Editing a minibinder against a DUF4325 protein

A methionine at the very tip of the chain marks this site on a DUF4325 domain-containing protein from Candidatus Sumerlaeota. The site also takes in strands bearing lysine and arginine, and a proline-rich tail. The binder is a 64-residue helical minibinder. All structures and binding effects here are model predictions, and experiments might show something different.

Target sequence: MPHIIYKGIADLRAAHGSFESMKADSNGWIIRLNQLYMTSNGETLLFDCTAVRSGFVQSFYALAEQKGNRVTLRIDPHTAVARNEGVKRSLLVIRDFLLLTSPGLEFDKSNLPPEILSLTEDFPPTP

Starting binder: DDDDLDHVKDFEPDEVEGTLYTIKQMKKKGEDAEKEVKAILDVVAKNYPENYDAFKKRFEEALQ

Co-folded model of the target and the binder:
Amino acid sequence: MPHIIYKGIADLRAAHGSFESMKADSNGWIIRLNQLYMTSNGETLLFDCTAVRSGFVQSFYALAEQKGNRVTLRIDPHTAVARNEGVKRSLLVIRDFLLLTSPGLEFDKSNLPPEILSLTEDFPPTP
Amino acid sequence: DDDDLDHVKDFEPDEVEGTLYTIKQMKKKGEDAEKEVKAILDVVAKNYPENYDAFKKRFEEALQ
């Protein structure tokens, strides 16, 4: 599963409370965050996502999960979608959203391709 | 940390390039890349045995 991992404590309740549906353009993909749900303990966010390009539409869920001093952003493994560029770029949109309310999160690691991760300020680009 | 390898359980072969890049970055930072690779290769051996030999070679080279 595509994922990005941060060290630190996210304020997932503040992120949930600030959420409004949004869209972003990422390299010809339109990424939409349609709805956001939170578990009762406030430790997991579920994002209802759409990735769109040239008549191709993927609907899927993504997760942000706090476990200890670590936040994992990932595509929901129960969602049967192709892990295409648009699905992977949705994690960058979710990252940017979460950093608005949790700017102290520190990038740890990811399995996203370097060409996607190099678009983030937190990840050192490598040619 | 108890769950610091939880992300490895869902490894898929099309993630190999991004994962190799991350292993190299972990080595540069002095992080325990060898623990990460061992966990990944255990998943590959179980779920993707056809990829094991090729991936083991690539991950071991990334650890050099």

In the starting model, binder D10 and E15 both hydrogen bond to the backbone of that methionine, target M1. Binder D6, D10, E12 and E36 form salt bridges with target K67, R74, R83 and K109, respectively. Binder H7 rests against the target's strands, and binder Y21 against its tail. Each round edits the best design so far and is judged against it, and edits carry forward only if they improve on it.

Does E to D at position 36 help, hurt or make no difference? It hurts predicted binding. E36, in the binder's third helix, forms a salt bridge with target K109, and the edited binder cannot be placed reliably. Aspartate keeps the charge but is one carbon shorter, so reach may matter here.

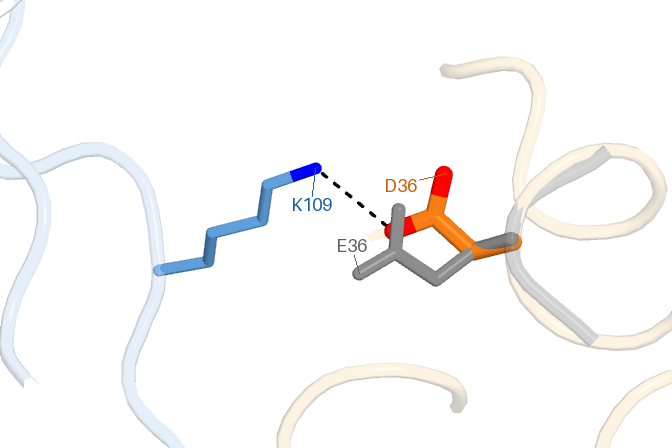
E to D at position 36 is shown beside target K109, with the old side chain gray, the new one orange and the target blue. The close-ups each come from a single predicted structure, whose polar contacts are dashed; the description keeps to bonds found in a majority of the models.

What do D to Q at position 4 and T to V at position 22 do to binding? They are predicted to impair it greatly. Binder D4 only grazes target R70 and K109, while T22, in the binder's second helix, hydrogen bonds to the backbone of target S110. Valine lacks threonine's hydroxyl, a possible cost, but no dependable pose emerges and neither edit can be blamed alone.

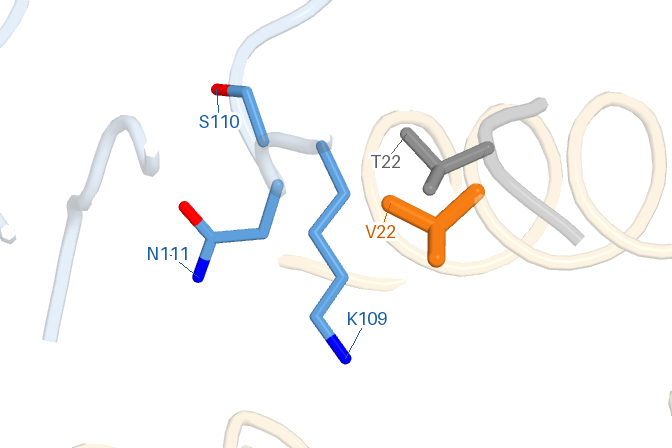
T to V at position 22, with target K109, S110 and N111.

Is the effect of E to N at position 31 on affinity positive, negative or null? Negative, in the prediction. E31 sits in a binder loop close to target D108, another negative charge. Asparagine should ease that repulsion, yet the variant has no clear placement, so the contacts leave this loss unexplained.

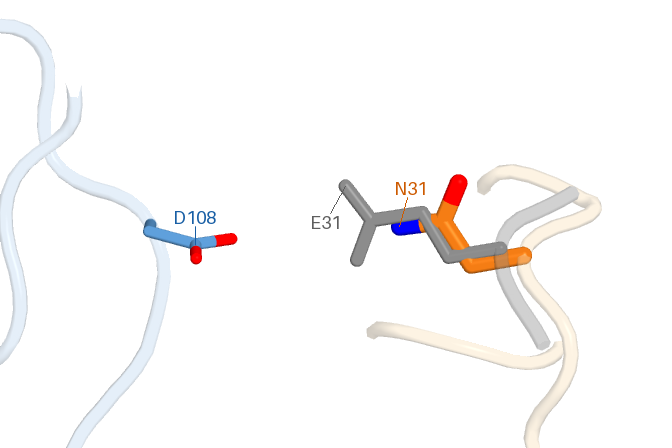
E to N at position 31, with target D108.

How would you rate E to D at position 12 with Y to D at position 21? The pair hurts modelled binding badly. Binder E12 pairs with target R83, and the ring of binder Y21 lies against target P114 and F123. The variant's pose is uncertain. A shorter reach to the arginine, a charge beside nonpolar residues, or both could be responsible.

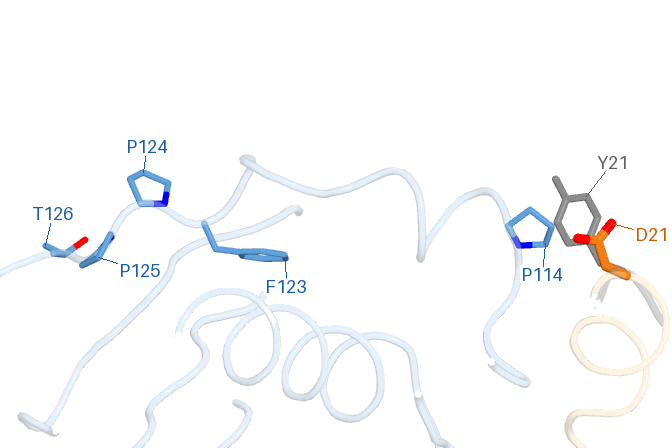
Y to D at position 21, with target P114 and F123 through T126.

What does E to R at position 31 do to binding? It greatly enhances predicted binding. Where glutamate faced a like charge, arginine forms a salt bridge with target D108 and hydrogen bonds to its backbone. Binder D2 also gains a bridge to target K109. These gains apparently outweigh new like-charge neighbors, including target K7 and K109 near the arginine, and the lost contact between binder Y21 and target F123. The R31 variant becomes the best design so far.

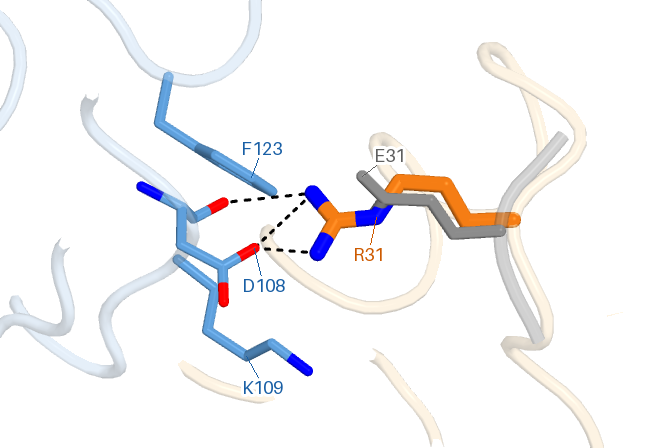
E to R at position 31, with target D108, K109 and F123.

Is H to D at position 7 positive, negative or null for affinity? Strongly negative, as computed. H7, in the binder's first helix, nestles against target H3, I5 and K109 and hydrogen bonds to target R70. With aspartate, no trustworthy pose is found. Despite the positive charges nearby, a small acid seems a poor substitute for the ring.

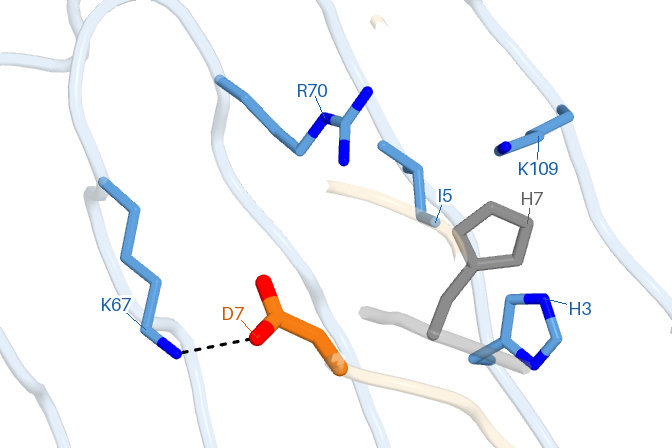
H to D at position 7, with target H3, I5, K67, R70 and K109.

Does D to S at position 14 help, hurt or change nothing? It hurts predicted binding. Binder D14 only brushes target R83, and serine only brushes target K88. Elsewhere, binder D4 and H7 lose contacts with target R70, while new ones form at target K67 and R83. The cost may be indirect, since the local contacts explain little.

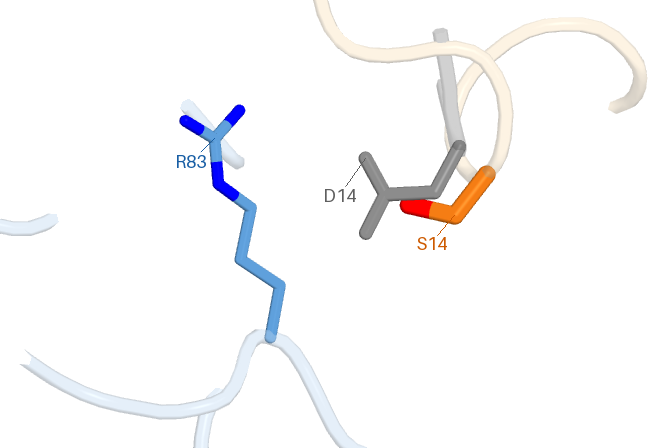
D to S at position 14, with target R83.

What happens to binding with H to W at position 7 and Y to D at position 21? It is predicted to weaken. Tryptophan keeps contact with target H3, I5 and K109 and adds N111, but loses the hydrogen bond to R70. Binder D21 still meets target P114, as tyrosine did. The pose shifts, and binder R31 loses its bond to the target D108 backbone. Either edit could be responsible.

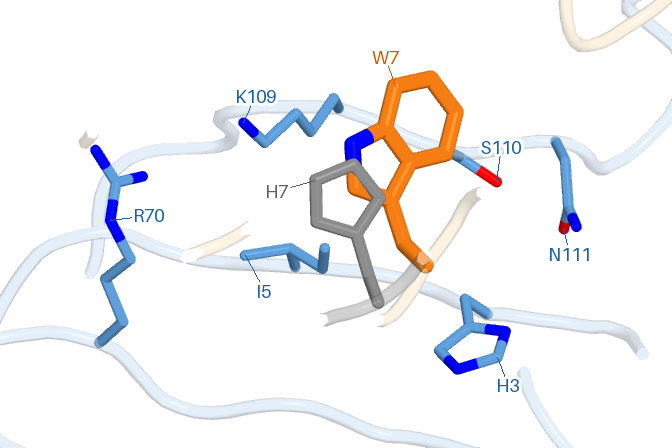
H to W at position 7, with target H3, I5, R70, K109 and N111.

Is the effect of E to A at position 12 positive, negative or null? Negative for modelled affinity. This binder loop position loses its salt bridge with target R83, which alanine scarcely reaches. Binder E15 picks up a bridge to that arginine but stops resting against target N111, and the exchange apparently falls short.

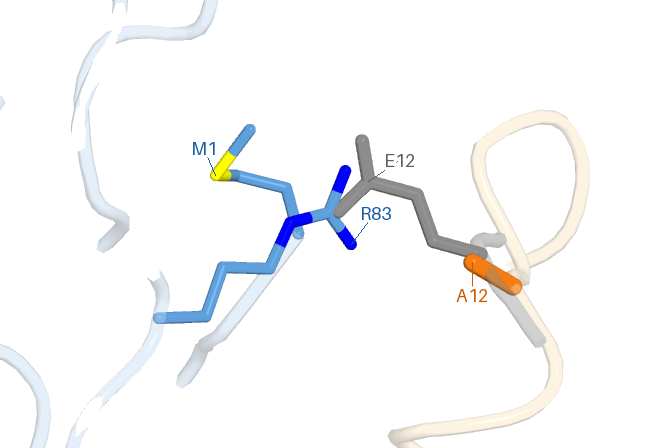
E to A at position 12, with target M1 and R83.

How does R to I at position 31 rate? It hurts predicted binding severely. Isoleucine's side chain can supply neither the salt bridge nor the hydrogen bond that arginine makes with target D108, and the binder no longer settles into a reliable pose. This fits a need for a charged partner opposite that acid.

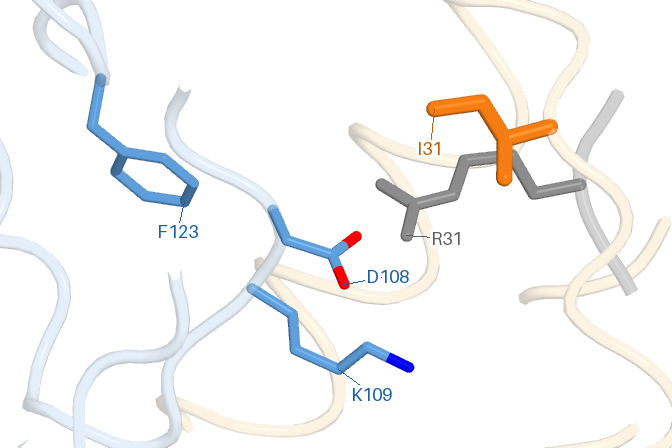
R to I at position 31, with target D108, K109 and F123.

What does T to R at position 22 do to binding? It impairs it, according to the model. Threonine bonds to the backbone of target S110 and touches target F123. Arginine instead bonds to target H3 and lies along target K109. The long, positive side chain may be ill suited to a spot so near the target's backbone and a lysine.

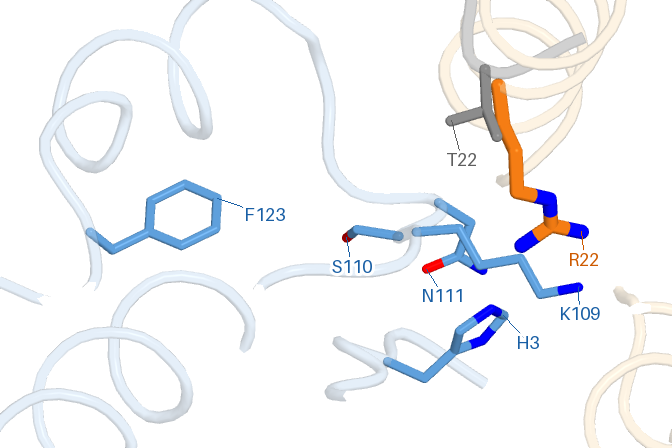
T to R at position 22, with target H3, K109, S110 and F123.

Is T to D at position 19 positive, negative or null for affinity? The predicted effect is negative. Binder T19 makes only glancing contact with target N111, and aspartate does little more with target H3 and N111. However, binder E15, one helical turn away, loses its hydrogen bond to target N111. Perhaps the added acid pushes it aside.

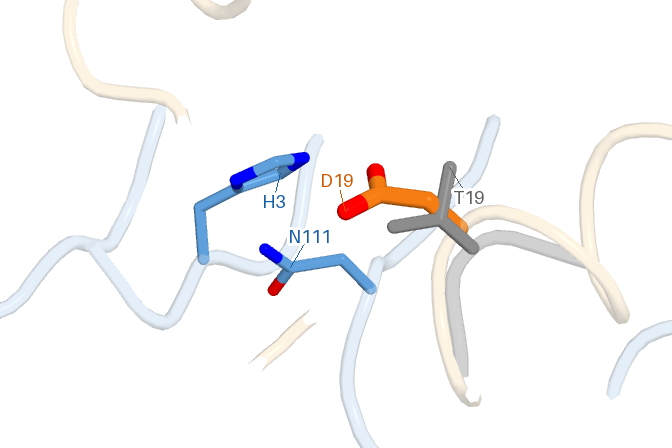
T to D at position 19, with target H3 and N111.

Is E to N at position 12 helpful, harmful or neutral? Very harmful to computed binding. Asparagine still touches target R83 but has no charge for glutamate's salt bridge. Binder E15 and D6 gain bridges to target R83 and K67, while binder D2 and H7 lose bonds to target K109 and R70. Polarity alone seems insufficient at this position.

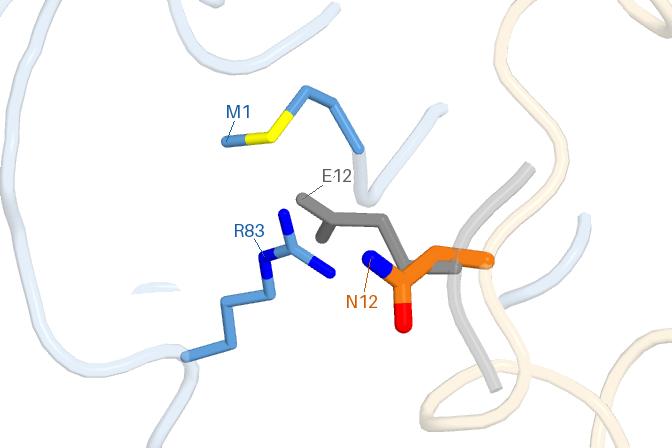
E to N at position 12, with target M1 and R83.

What does K to H at position 28 do to binding? It leaves predicted binding about the same. Both side chains, late in the binder's second helix, merely skim target P127, so probably little is at stake. Binder Y21 regains contact with target F123 without clear benefit, and the best design so far keeps K28.

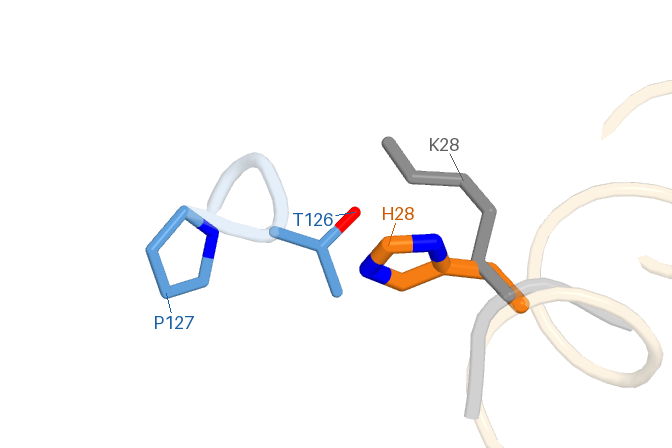
K to H at position 28, with target T126 and P127.

Is the effect of E to L at position 12 positive, negative or null? Strongly negative for predicted affinity. Leucine lies against target M1 and R83 but forfeits the salt bridge, and a new bridge from binder D14 to that arginine does not rescue the design. Lost charge is a plausible cause, though it does not explain why alanine costs less than leucine or asparagine.

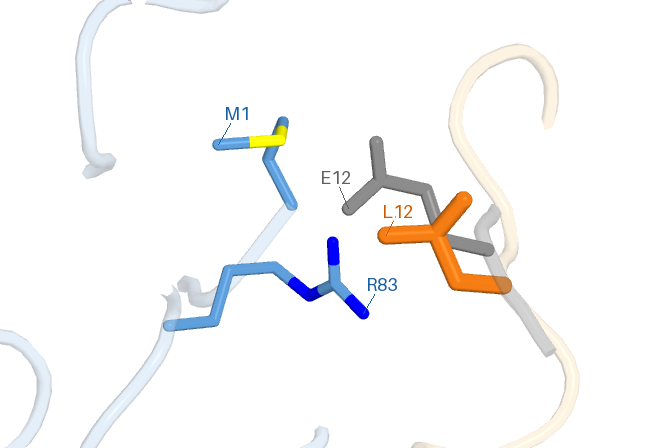
E to L at position 12, with target M1 and R83.

Does E to P at position 15 help, hurt or do neither? It is predicted to hurt binding greatly. Binder E15 touches and hydrogen bonds to both target M1 and N111, whereas the variant cannot be positioned with confidence. Proline has no polar side chain for those bonds and may also distort the binder's second helix.

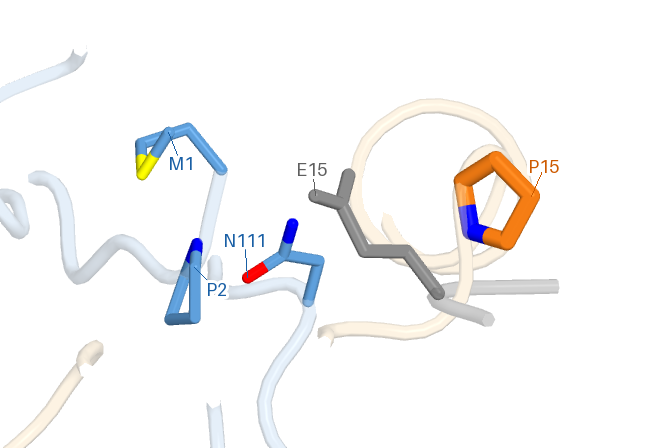
E to P at position 15, laid onto the earlier design's pose, with target M1, P2 and N111.

What do D to S at position 6 and R to Q at position 31 do to binding? They sharply impair modelled binding. Binder D6 hardly reaches target K67, and serine makes no lasting contact. Glutamine hydrogen bonds to target D108 but loses arginine's salt bridge. That loss is the likelier cause, given the other edits at position 31, though this round does not isolate it.

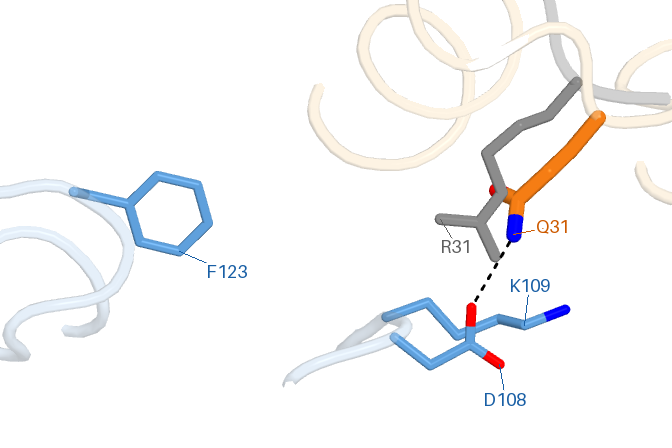
R to Q at position 31, with target D108, K109 and F123.

Is the joint effect of E to D at position 15 and T to N at position 22 positive, negative or null? Strongly positive for predicted affinity. Binder D15 keeps the hold on target M1 but lets go of N111. Binder N22 rests against target S110, without threonine's backbone bond or its contact with target F123. Elsewhere, binder D14 gains a salt bridge with target K88, and binder R31 is no longer close to target K7. Better charge pairing may explain the gain, but neither edit can take sole credit. Both join R31 in the best design so far.

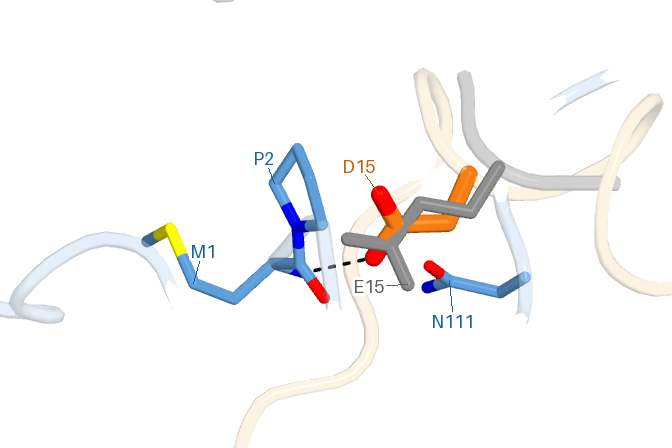
E to D at position 15, with target M1, P2 and N111.

On this new background, does D to S at position 14 help, hurt or make no difference? It hurts predicted binding. Binder D14 now has a salt bridge with target K88 to lose, and serine finds no stable partner on the target. Binder H7 also loses its bond to target R70, as it did with this edit before, so both losses may contribute.

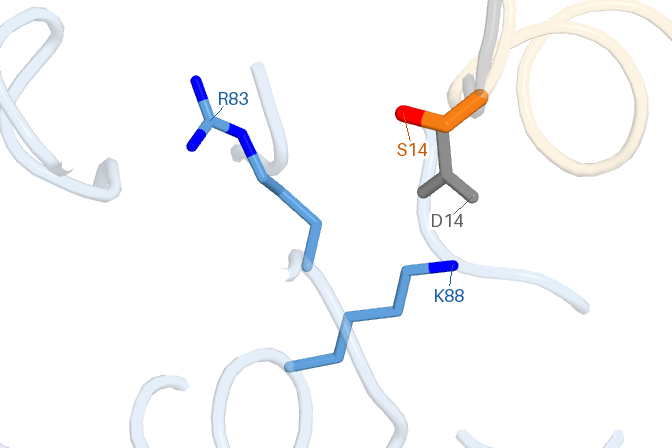
D to S at position 14, with target R83 and K88.

The best design overall carries E to D at position 15, T to N at position 22 and E to R at position 31. It is predicted to bind far better than the start, with a confidently modelled interface.

Final binder: DDDDLDHVKDFEPDDVEGTLYNIKQMKKKGRDAEKEVKAILDVVAKNYPENYDAFKKRFEEALQ

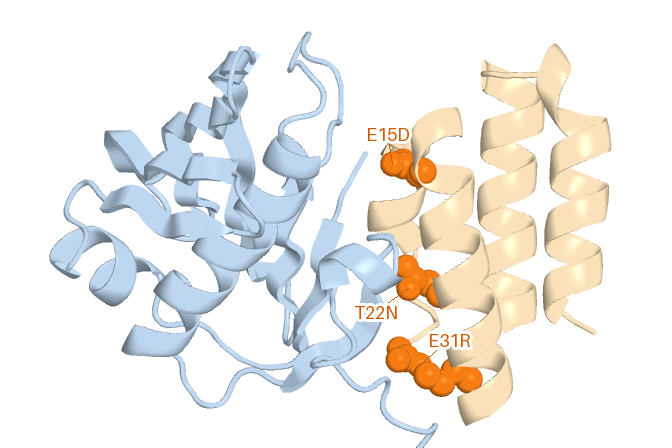
The whole final complex, with the target pale blue, the binder pale orange and side chains that differ from the start as orange spheres.

The predictions favor a binder that meets this target's basic residues with acids: glutamate at position 12 for target R83, glutamate at 36 for K109, and aspartate at 14 for K88. Binder D4, D6 and D10 add bridges to target R70, K67 and R74, though none is tested alone. Opposite target D108, they favor arginine at position 31, the clearest gain from a single edit.

Among these charge pairs, the favored binder keeps histidine at 7 against target H3, I5 and R70, and tyrosine at 21 against target P114, though the tyrosine is only edited in combination. Aspartate at 15 and asparagine at 22, favored as a pair, offer short polar side chains to target M1 and S110. The predictions argue against uncharged residues at binder positions 12, 14 and 31, aspartate at 7, 19 or 36, proline at 15, and arginine at 22.